Reading Vank1 through its binder, one swap at a time

Our target is Vank1, a protein from the Hyposoter didymator ichnovirus, and our binder is a minibinder of 78 residues.

Target, Vank1: MDDRNKYFRLMQDCALKHLFHGDEESEDTILHELARIGAFKEILRLAETSPGGFKDIVRTQNAQGELCTHLAAKVHSGRHAENLMKVLEEIGVDLNWQDGCAGNTVLHTTVCFQNYKLAAWLCRQPNVNVNARNYAGLTAYQMACKNGDKRLQEIFRKAGADCEKPDTSSEESDG

Binder, starting design: SMTLEEKKEETIKEIKDVKALFKKIKNDDIRKLVLESLVAGVGFLATGDDEEEADELLKEIKKLKKKFLEAVKEDEKQ

Modelled complex:
């Protein structure tokens, strides 16, 4: 194997890792930053030009445990957020992936930020598990119940979500 | 003149410098330009094989880096 070719590949890998590893404090990758500003064209361009290293970045969590989808749903709402989710899914993001902190899917995140249009849109996606549970064992419907958000409850109910009320056993005496 | 390999090594250096400036820039329009520069550099590193295109890209990244440095100074004054 030619040592010069091996050295060049190592330098390319180092630059890609440097670019894809975020700032040490936030650990935001370039994909997190692109999602934060809603830069659809640049997201697609990045995926098109970096296929070998790109599969790792779509699954990379920042310091808060967020994937790019969670960050996008946190910052954007409405049709803009829907379009951004479409772009992220096109580049290989699984909309069922859980964040590292709470085990939330992006659907759970819509409850946290009252993202009604995005929640409805996600529920219409054939590969979104509307009954996914986070680390607390809660579905998005159950989180909407705890928040008293009747509009989200109806959105999830119409989408065919399991409408089991959240379990309150953790508030009972274990005796 | 620089070889293609040397141009790619220089591009790696410029990408690192531009990324370091990104976290210091607060203006969203300029942040978009920074991210566009980074995406273009990654594209060249991944698939670029035309030395004239590499020269033009590298020249443009260095030009934009100076603009990004000016933006950092403006933000620090505010």
């Amino acid at each position: 194997m030619d040592d010069r070719n091996k050295y060049f590949r190592l330098m390319q890998d180092c630059a890609l890792k440097h670019l894809f590893h975020g700032d040490e404090e936030s650990e935001d990758t370039i994909l997190h930053e692109l999602a934060r500003i809603g830069a659809f064209k640049e997201i697609l361009r990045l995926a098109e030009t970096s296929p070998g290293g790109f599969k790792d970045i779509v699954r990379t969590q920042n310091a808060q445990g967020e994937l790019c989808t969670h960050l996008a749903a946190k910052v954007h709402s409405g049709r803009h957020a829907e379009n951004l989710m479409k772009v992220l899914e096109e580049i290989g993001v699984d909309l069922n992936w859980q964040d590292g902190c709470a085990g939330n899917t992006v659907l759970h995140t819509t409850v946290c930020f009252q993202n009604y249009k995005l929640a409805a849109w996600l529920c219409r996606q054939p590969n979104v598990n509307v009954n996914a549970r986070n680390y607390a064992g809660l579905t998005a419907y159950q989180m909407a119940c705890k928040n008293g958000d009747k509009r989200l409850q109806e959105i999830f109910r119409k989408a065919g979500a399991d409408c089991e009320k959240p379990d309150t056993s953790s508030e009972e005496s274990d005796g | 003149s620089m070889t293609l390999e040397e141009k790619k090594e220089e591009t790696i250096k410029e990408i690192k410098d531009v990324k370091a400036l990104f976290k210091k820039i607060k203006n969203d329009d300029i942040r978009k330009l920074v991210l566009e520069s980074l995406v273009a550099g990654v594209g060249f590193l991944a698939t670029g094989d035309d030395e004239e295109e590499a020269d033009e890209l590298l020249k443009e990244i260095k030009k934009l880096k100076k603009k990004f440095l000016e933006a950092v100074k403006e933000d620090e004054k505010q």

Every structure, contact and change in binding I describe is a computer's prediction, and none of it has been measured.

We start on the binder's helix 2, with E36R. In the starting design, our first template, E36 lies against the target's E42, one negative charge close to another. The swap puts a positive charge there instead. Predicted binding is unchanged, so E36 stays in the template. R36 still rests on the target's E42 and now forms a salt bridge with it, while the binder's L38 loses its touch on the target's I30. Perhaps the new charge pair gains little because this acidic side chain gives up water to make it.

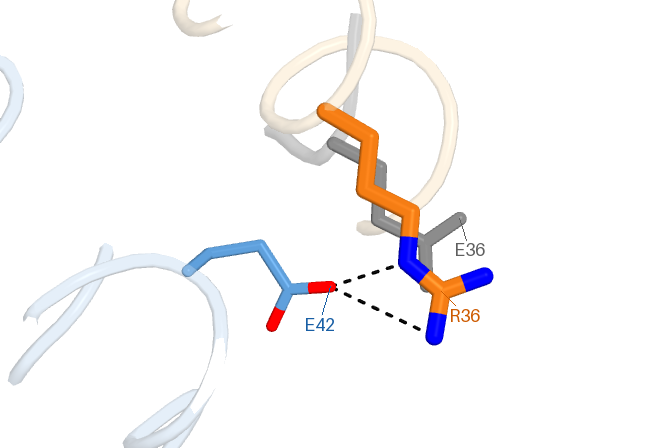
Close-up of E36R beside the target's E42, with the old side chain gray, the new one orange and the target's residues blue. Here and below, any dashes link polar atoms that lie close in one sampled model; the text counts only contacts that most of the models share.

The next step moves to helix 1, with K16M. K16 lies along the target's H18, and methionine would trade its charged end for a greasy, flexible one. Again predicted affinity stays level, and the template keeps K16. The model doesn't settle on a trustworthy placement for this variant, so there are no new contacts to read, and I can't offer a reason from the structure.

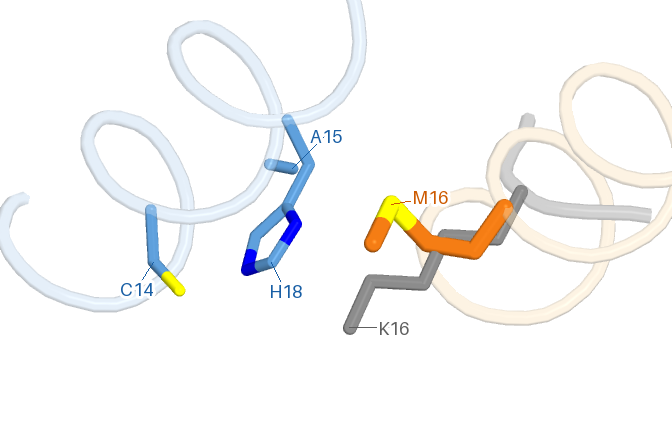
Close-up of K16M, with the target's C14, A15 and H18.

Now V42I, on helix 2. V42 sits against two leucines of the target, L16 and L19. Isoleucine is the same kind of side chain, branched and greasy, but one carbon larger. Predicted affinity rises, and I42 joins the template. I42 keeps both leucines and adds the target's L46, although the binder's K19 loses a hydrogen bond to the backbone of the target's H21. The likely reason is simple: the extra carbon covers more of a greasy surface.

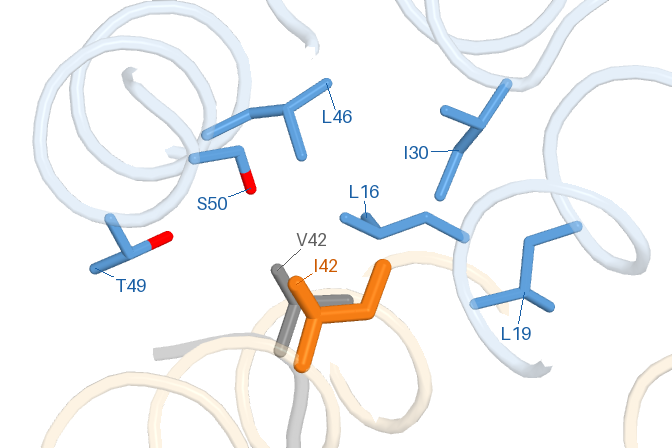
Close-up of V42I, with the target's L16, L19, I30, L46, T49 and S50.

Step four makes two swaps on helix 2, L38D/A46P. L38 touches the target's I30, and A46 only grazes the target's T49. One swap brings in a negative charge, the other a proline. Predicted affinity drops steeply, and the template stays as it was. The model finds no dependable pose, so we have no new contacts to compare. Aspartate is a poor partner for isoleucine and proline tends to disrupt a helix, so either swap could be responsible, and this step can't tell us which.

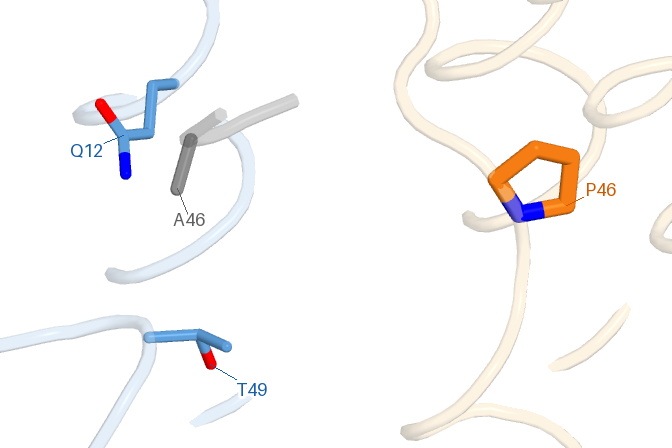
Close-up of A46P, laid onto the earlier design's pose, with the target's Q12 and T49.

Back to helix 1 for a neighboring pair, I15L/K16L. I15 rests on the target's L19, and K16 on the target's H18. The first swap only reshapes a greasy side chain; the second removes a charge. Together they are predicted to strengthen binding, and both enter the template. L15 still meets the target's L19, L16 still meets H18, and nearby the binder's I12 picks up the target's A15. A greasy residue at 16 may suit this surface better than a charged one, but the two swaps came together, so the credit is shared.

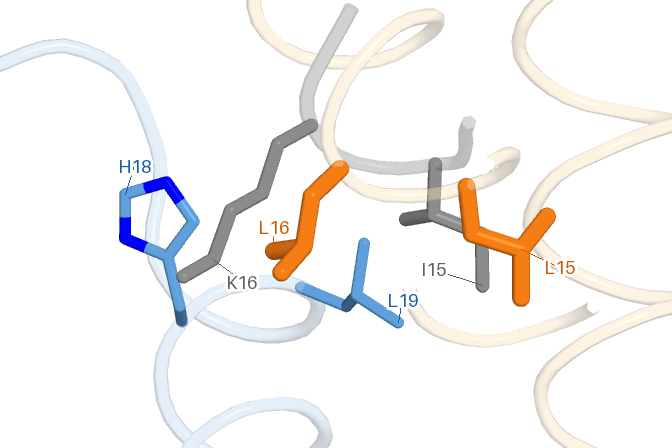
Close-up of I15L/K16L, with the target's H18 and L19.

G43A is about as small as a swap can be: one methyl group, on helix 2. G43 has no side chain and just skims the target's T49. Predicted binding is improved, and A43 is carried forward. It now sits against the target's R45 and T49. Around it, the binder's V39 gains the target's L46, and I42 and A46 both reach the target's P51, while L45 gives up its contact with the target's L16. My inference is that the methyl fills a small space that glycine left open.

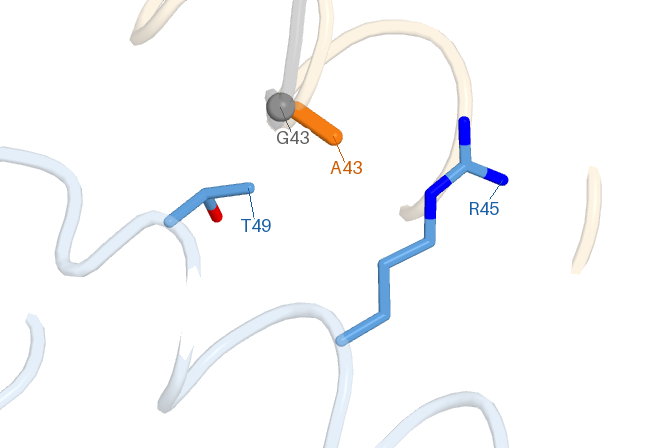
Close-up of G43A, with the target's R45 and T49.

The next step joins three swaps, E5I/D28N/L69K. E5, early in helix 1, lies against the target's F8. D28 on helix 2 and L69 on helix 3 have no lasting contact with the target. Predicted affinity increases, and all three go into the template. I5 still covers the target's F8, N28 and K69 still touch nothing on the target, and L45 loses a hydrogen bond from its backbone to the target's Q12. Isoleucine is a more natural partner than glutamate for an aromatic ring, which makes E5I the likeliest source of the gain, but no variant tests it alone.

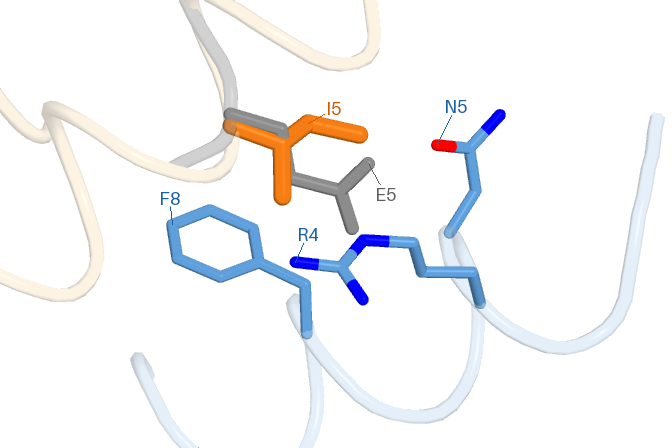
Close-up of E5I, with the target's R4, N5 and F8.

Here is another triple, all on helix 2: L35W/A40D/I42W. L35 meets the target's E33 and I37, and A40 brushes R45. I42 is by now surrounded by the target's L16, L19, F20, L46 and P51. Two positions receive large aromatic rings and one receives a negative charge. Predicted affinity falls a long way, and the template doesn't change. Once more there is no reliable pose to inspect. Tryptophan may simply be too big for a place that isoleucine already fills, but with three swaps at once that remains a guess.

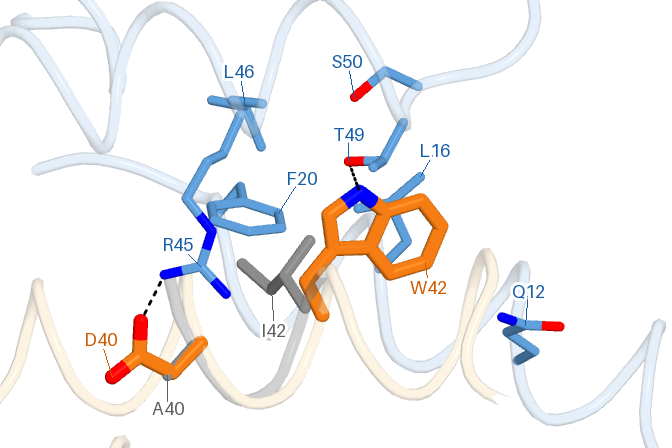
Close-up of A40D/I42W, with the target's Q12, L16, F20, R45, L46, T49 and S50.

L16A goes back to a position we have already changed. In the template, L16 covers the target's H18 and L19, and alanine cuts that side chain down to a methyl. Predicted binding is greatly reduced, so L16 stays. A16 no longer holds any steady contact with the target. The binder's E9 also loses its salt bridge with the target's R4 and turns to a hydrogen bond with Y7. The loss fits the idea that this spot needs greasy bulk.

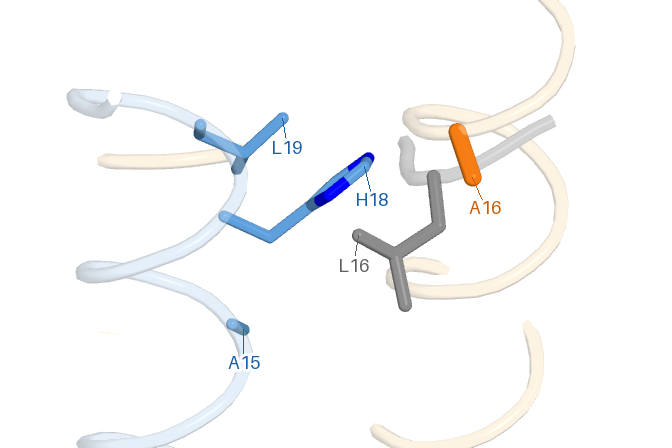
Close-up of L16A, with the target's A15, H18 and L19.

On helix 2 we try E36Q/V39Q. E36 still lies near the target's E42, and V39 touches the target's L34, E42, R45 and L46. Both become glutamine, which is polar and uncharged. This pair is predicted to weaken binding severely, and neither swap is kept. The model gives no pose we can rely on. Since E36R made no difference earlier, I'd suspect the loss of greasy V39 first, but V39Q was never tried by itself.

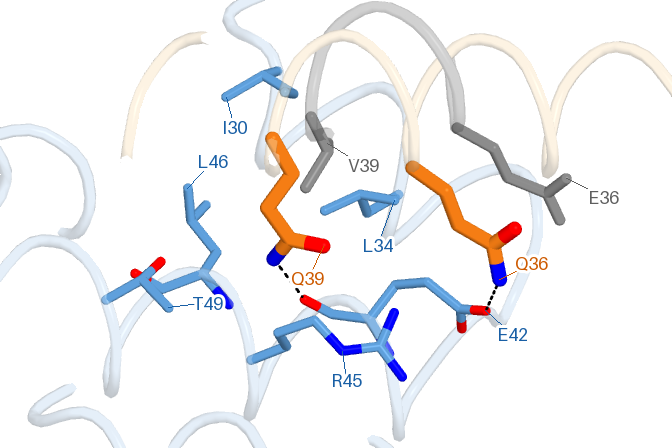
Close-up of E36Q/V39Q, with the target's I30, L34, E42, R45, L46 and T49.

L45F asks whether a larger side chain can do more. L45, on helix 2, barely meets the target's Q12 and L16. Predicted affinity decreases, and L45 remains in the template. This is an instructive case, because F45 makes fuller contact with both Q12 and L16. Meanwhile, the binder's E9 loses the target's M11, and I12 loses Q12. The bulky ring may be pushing its neighbors out of place, though the contacts alone don't settle it.

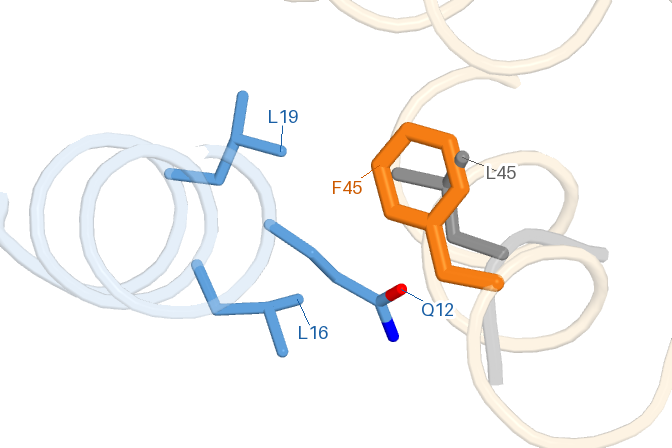
Close-up of L45F, with the target's Q12, L16 and L19.

L16G takes the whole side chain away from the position where alanine was tried. What is at stake is again L16's cover over the target's H18 and L19. Predicted binding is reduced, and the template holds. G16 only grazes the target's L19, and E9 again trades its salt bridge with the target's R4 for a hydrogen bond with Y7. Lost greasy contact is the likely cause here too. The drop is smaller than alanine's, however, and the contacts don't explain why.

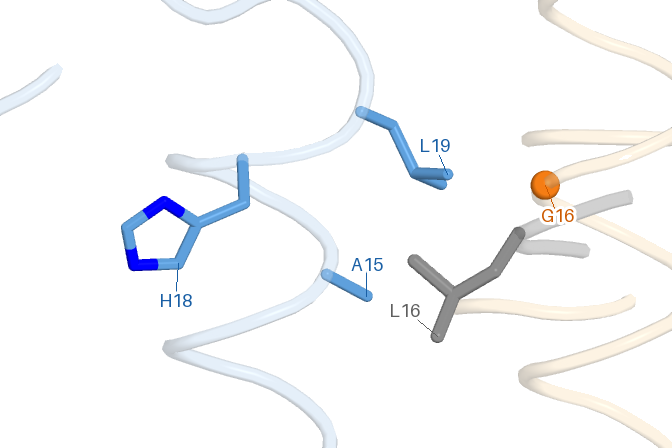
Close-up of L16G, with the target's A15, H18 and L19.

Now E9 itself, on helix 1, with E9D. E9 forms a salt bridge with the target's R4 and lies against F8 and M11. Aspartate carries the same charge on a side chain one carbon shorter. The swap is predicted to weaken binding, and E9 stays. D9 keeps only the target's F8; the salt bridge and the M11 contact are both gone. Most likely the shorter side chain doesn't reach far enough.

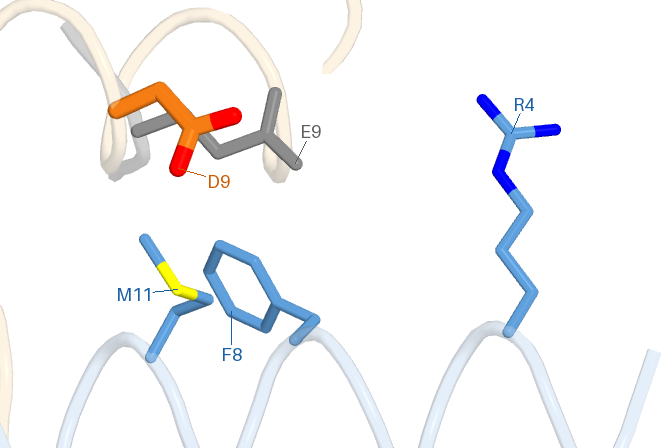
Close-up of E9D, with the target's R4, F8 and M11.

The next step combines three swaps on helix 2, E36K/I42V/A46F. E36 lies by the target's E42, I42 fills its greasy site, and A46 touches the target's T49 and P51. Predicted affinity falls, and the template is untouched. K36 still rests on the target's E42. F46 gains contacts with the target's L16 and S50, but V42 loses L19 and P51. The smaller valine probably costs something, in line with the earlier gain from V42I, but the three effects can't be separated.

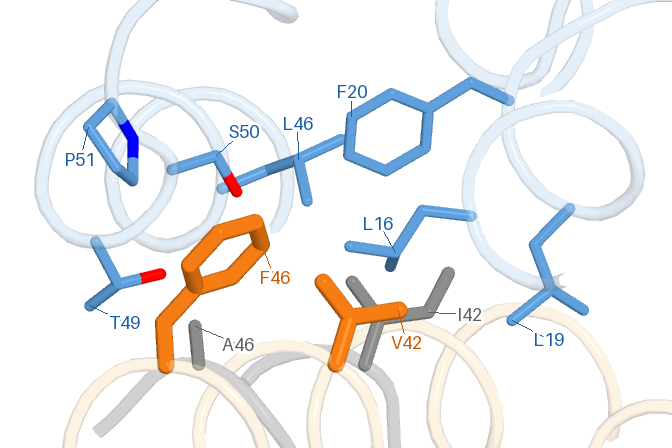
Close-up of I42V/A46F, with the target's L16, L19, F20, L46, T49, S50 and P51.

I42Q keeps a fair-sized side chain at that same site but makes it polar. The contacts at risk are the target's L16, L19, F20, L46 and P51. Predicted affinity plunges, and I42 stays. Q42 does make hydrogen bonds, to the side chain and to the backbone of the target's T49, but it keeps only L16 and F20 from the old set. The new bonds probably don't repay the cost of placing a polar group among greasy ones.

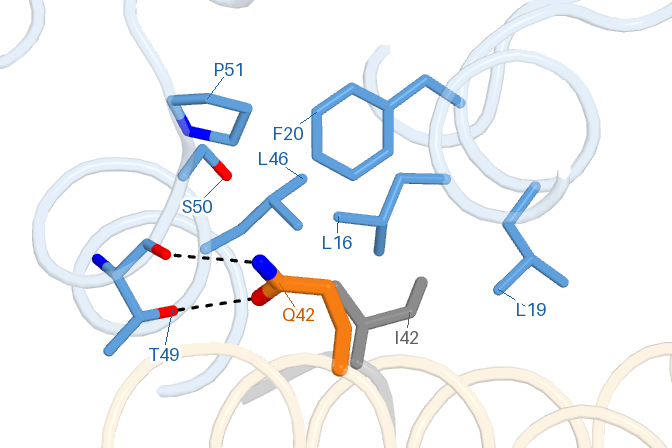
Close-up of I42Q, with the target's L16, L19, F20, L46, T49, S50 and P51.

That was the last step. The overall best is the template that took in E5I/D28N/L69K, and its predicted affinity is far higher than the starting design's.

Best design: SMTLIEKKEETIKELLDVKALFKKIKNNDIRKLVLESLVAGIAFLATGDDEEEADELLKEIKKLKKKFKEAVKEDEKQ

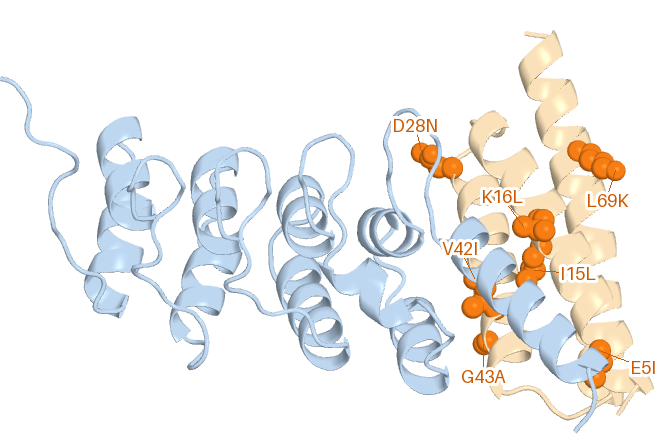
The whole complex, with the target pale blue, the binder pale orange, and the side chains that differ from the start shown as orange spheres.

So what does Vank1 want from a binder? The predictions favor a greasy center. Position 42 is the clearest case: isoleucine beats valine, glutamine does badly, and tryptophan appears only in a triple that fails. Position 16 favors leucine over alanine or glycine, to cover the target's H18 and L19. Position 43 favors alanine's small methyl over glycine, and position 45 favors leucine over phenylalanine.

At the edge, position 9 favors glutamate, long enough to pair with the target's R4. Isoleucine at 5, facing the target's F8, looks helpful but was only tested in company. K19, which bonds to the backbone of the target's H18 and H21, and R31, which pairs with E33, were never varied, so keeping them is sensible rather than proven. Position 36 tolerates a change from glutamate to arginine with no predicted gain.

The predictions advise against polar groups or lost bulk at the greasy center, and against assuming that a bigger side chain or an extra hydrogen bond must help. Aspartate at 38 or 40, glutamine at 39, and proline or phenylalanine at 46 appear only in combinations that do worse, so treat them with caution, not as settled.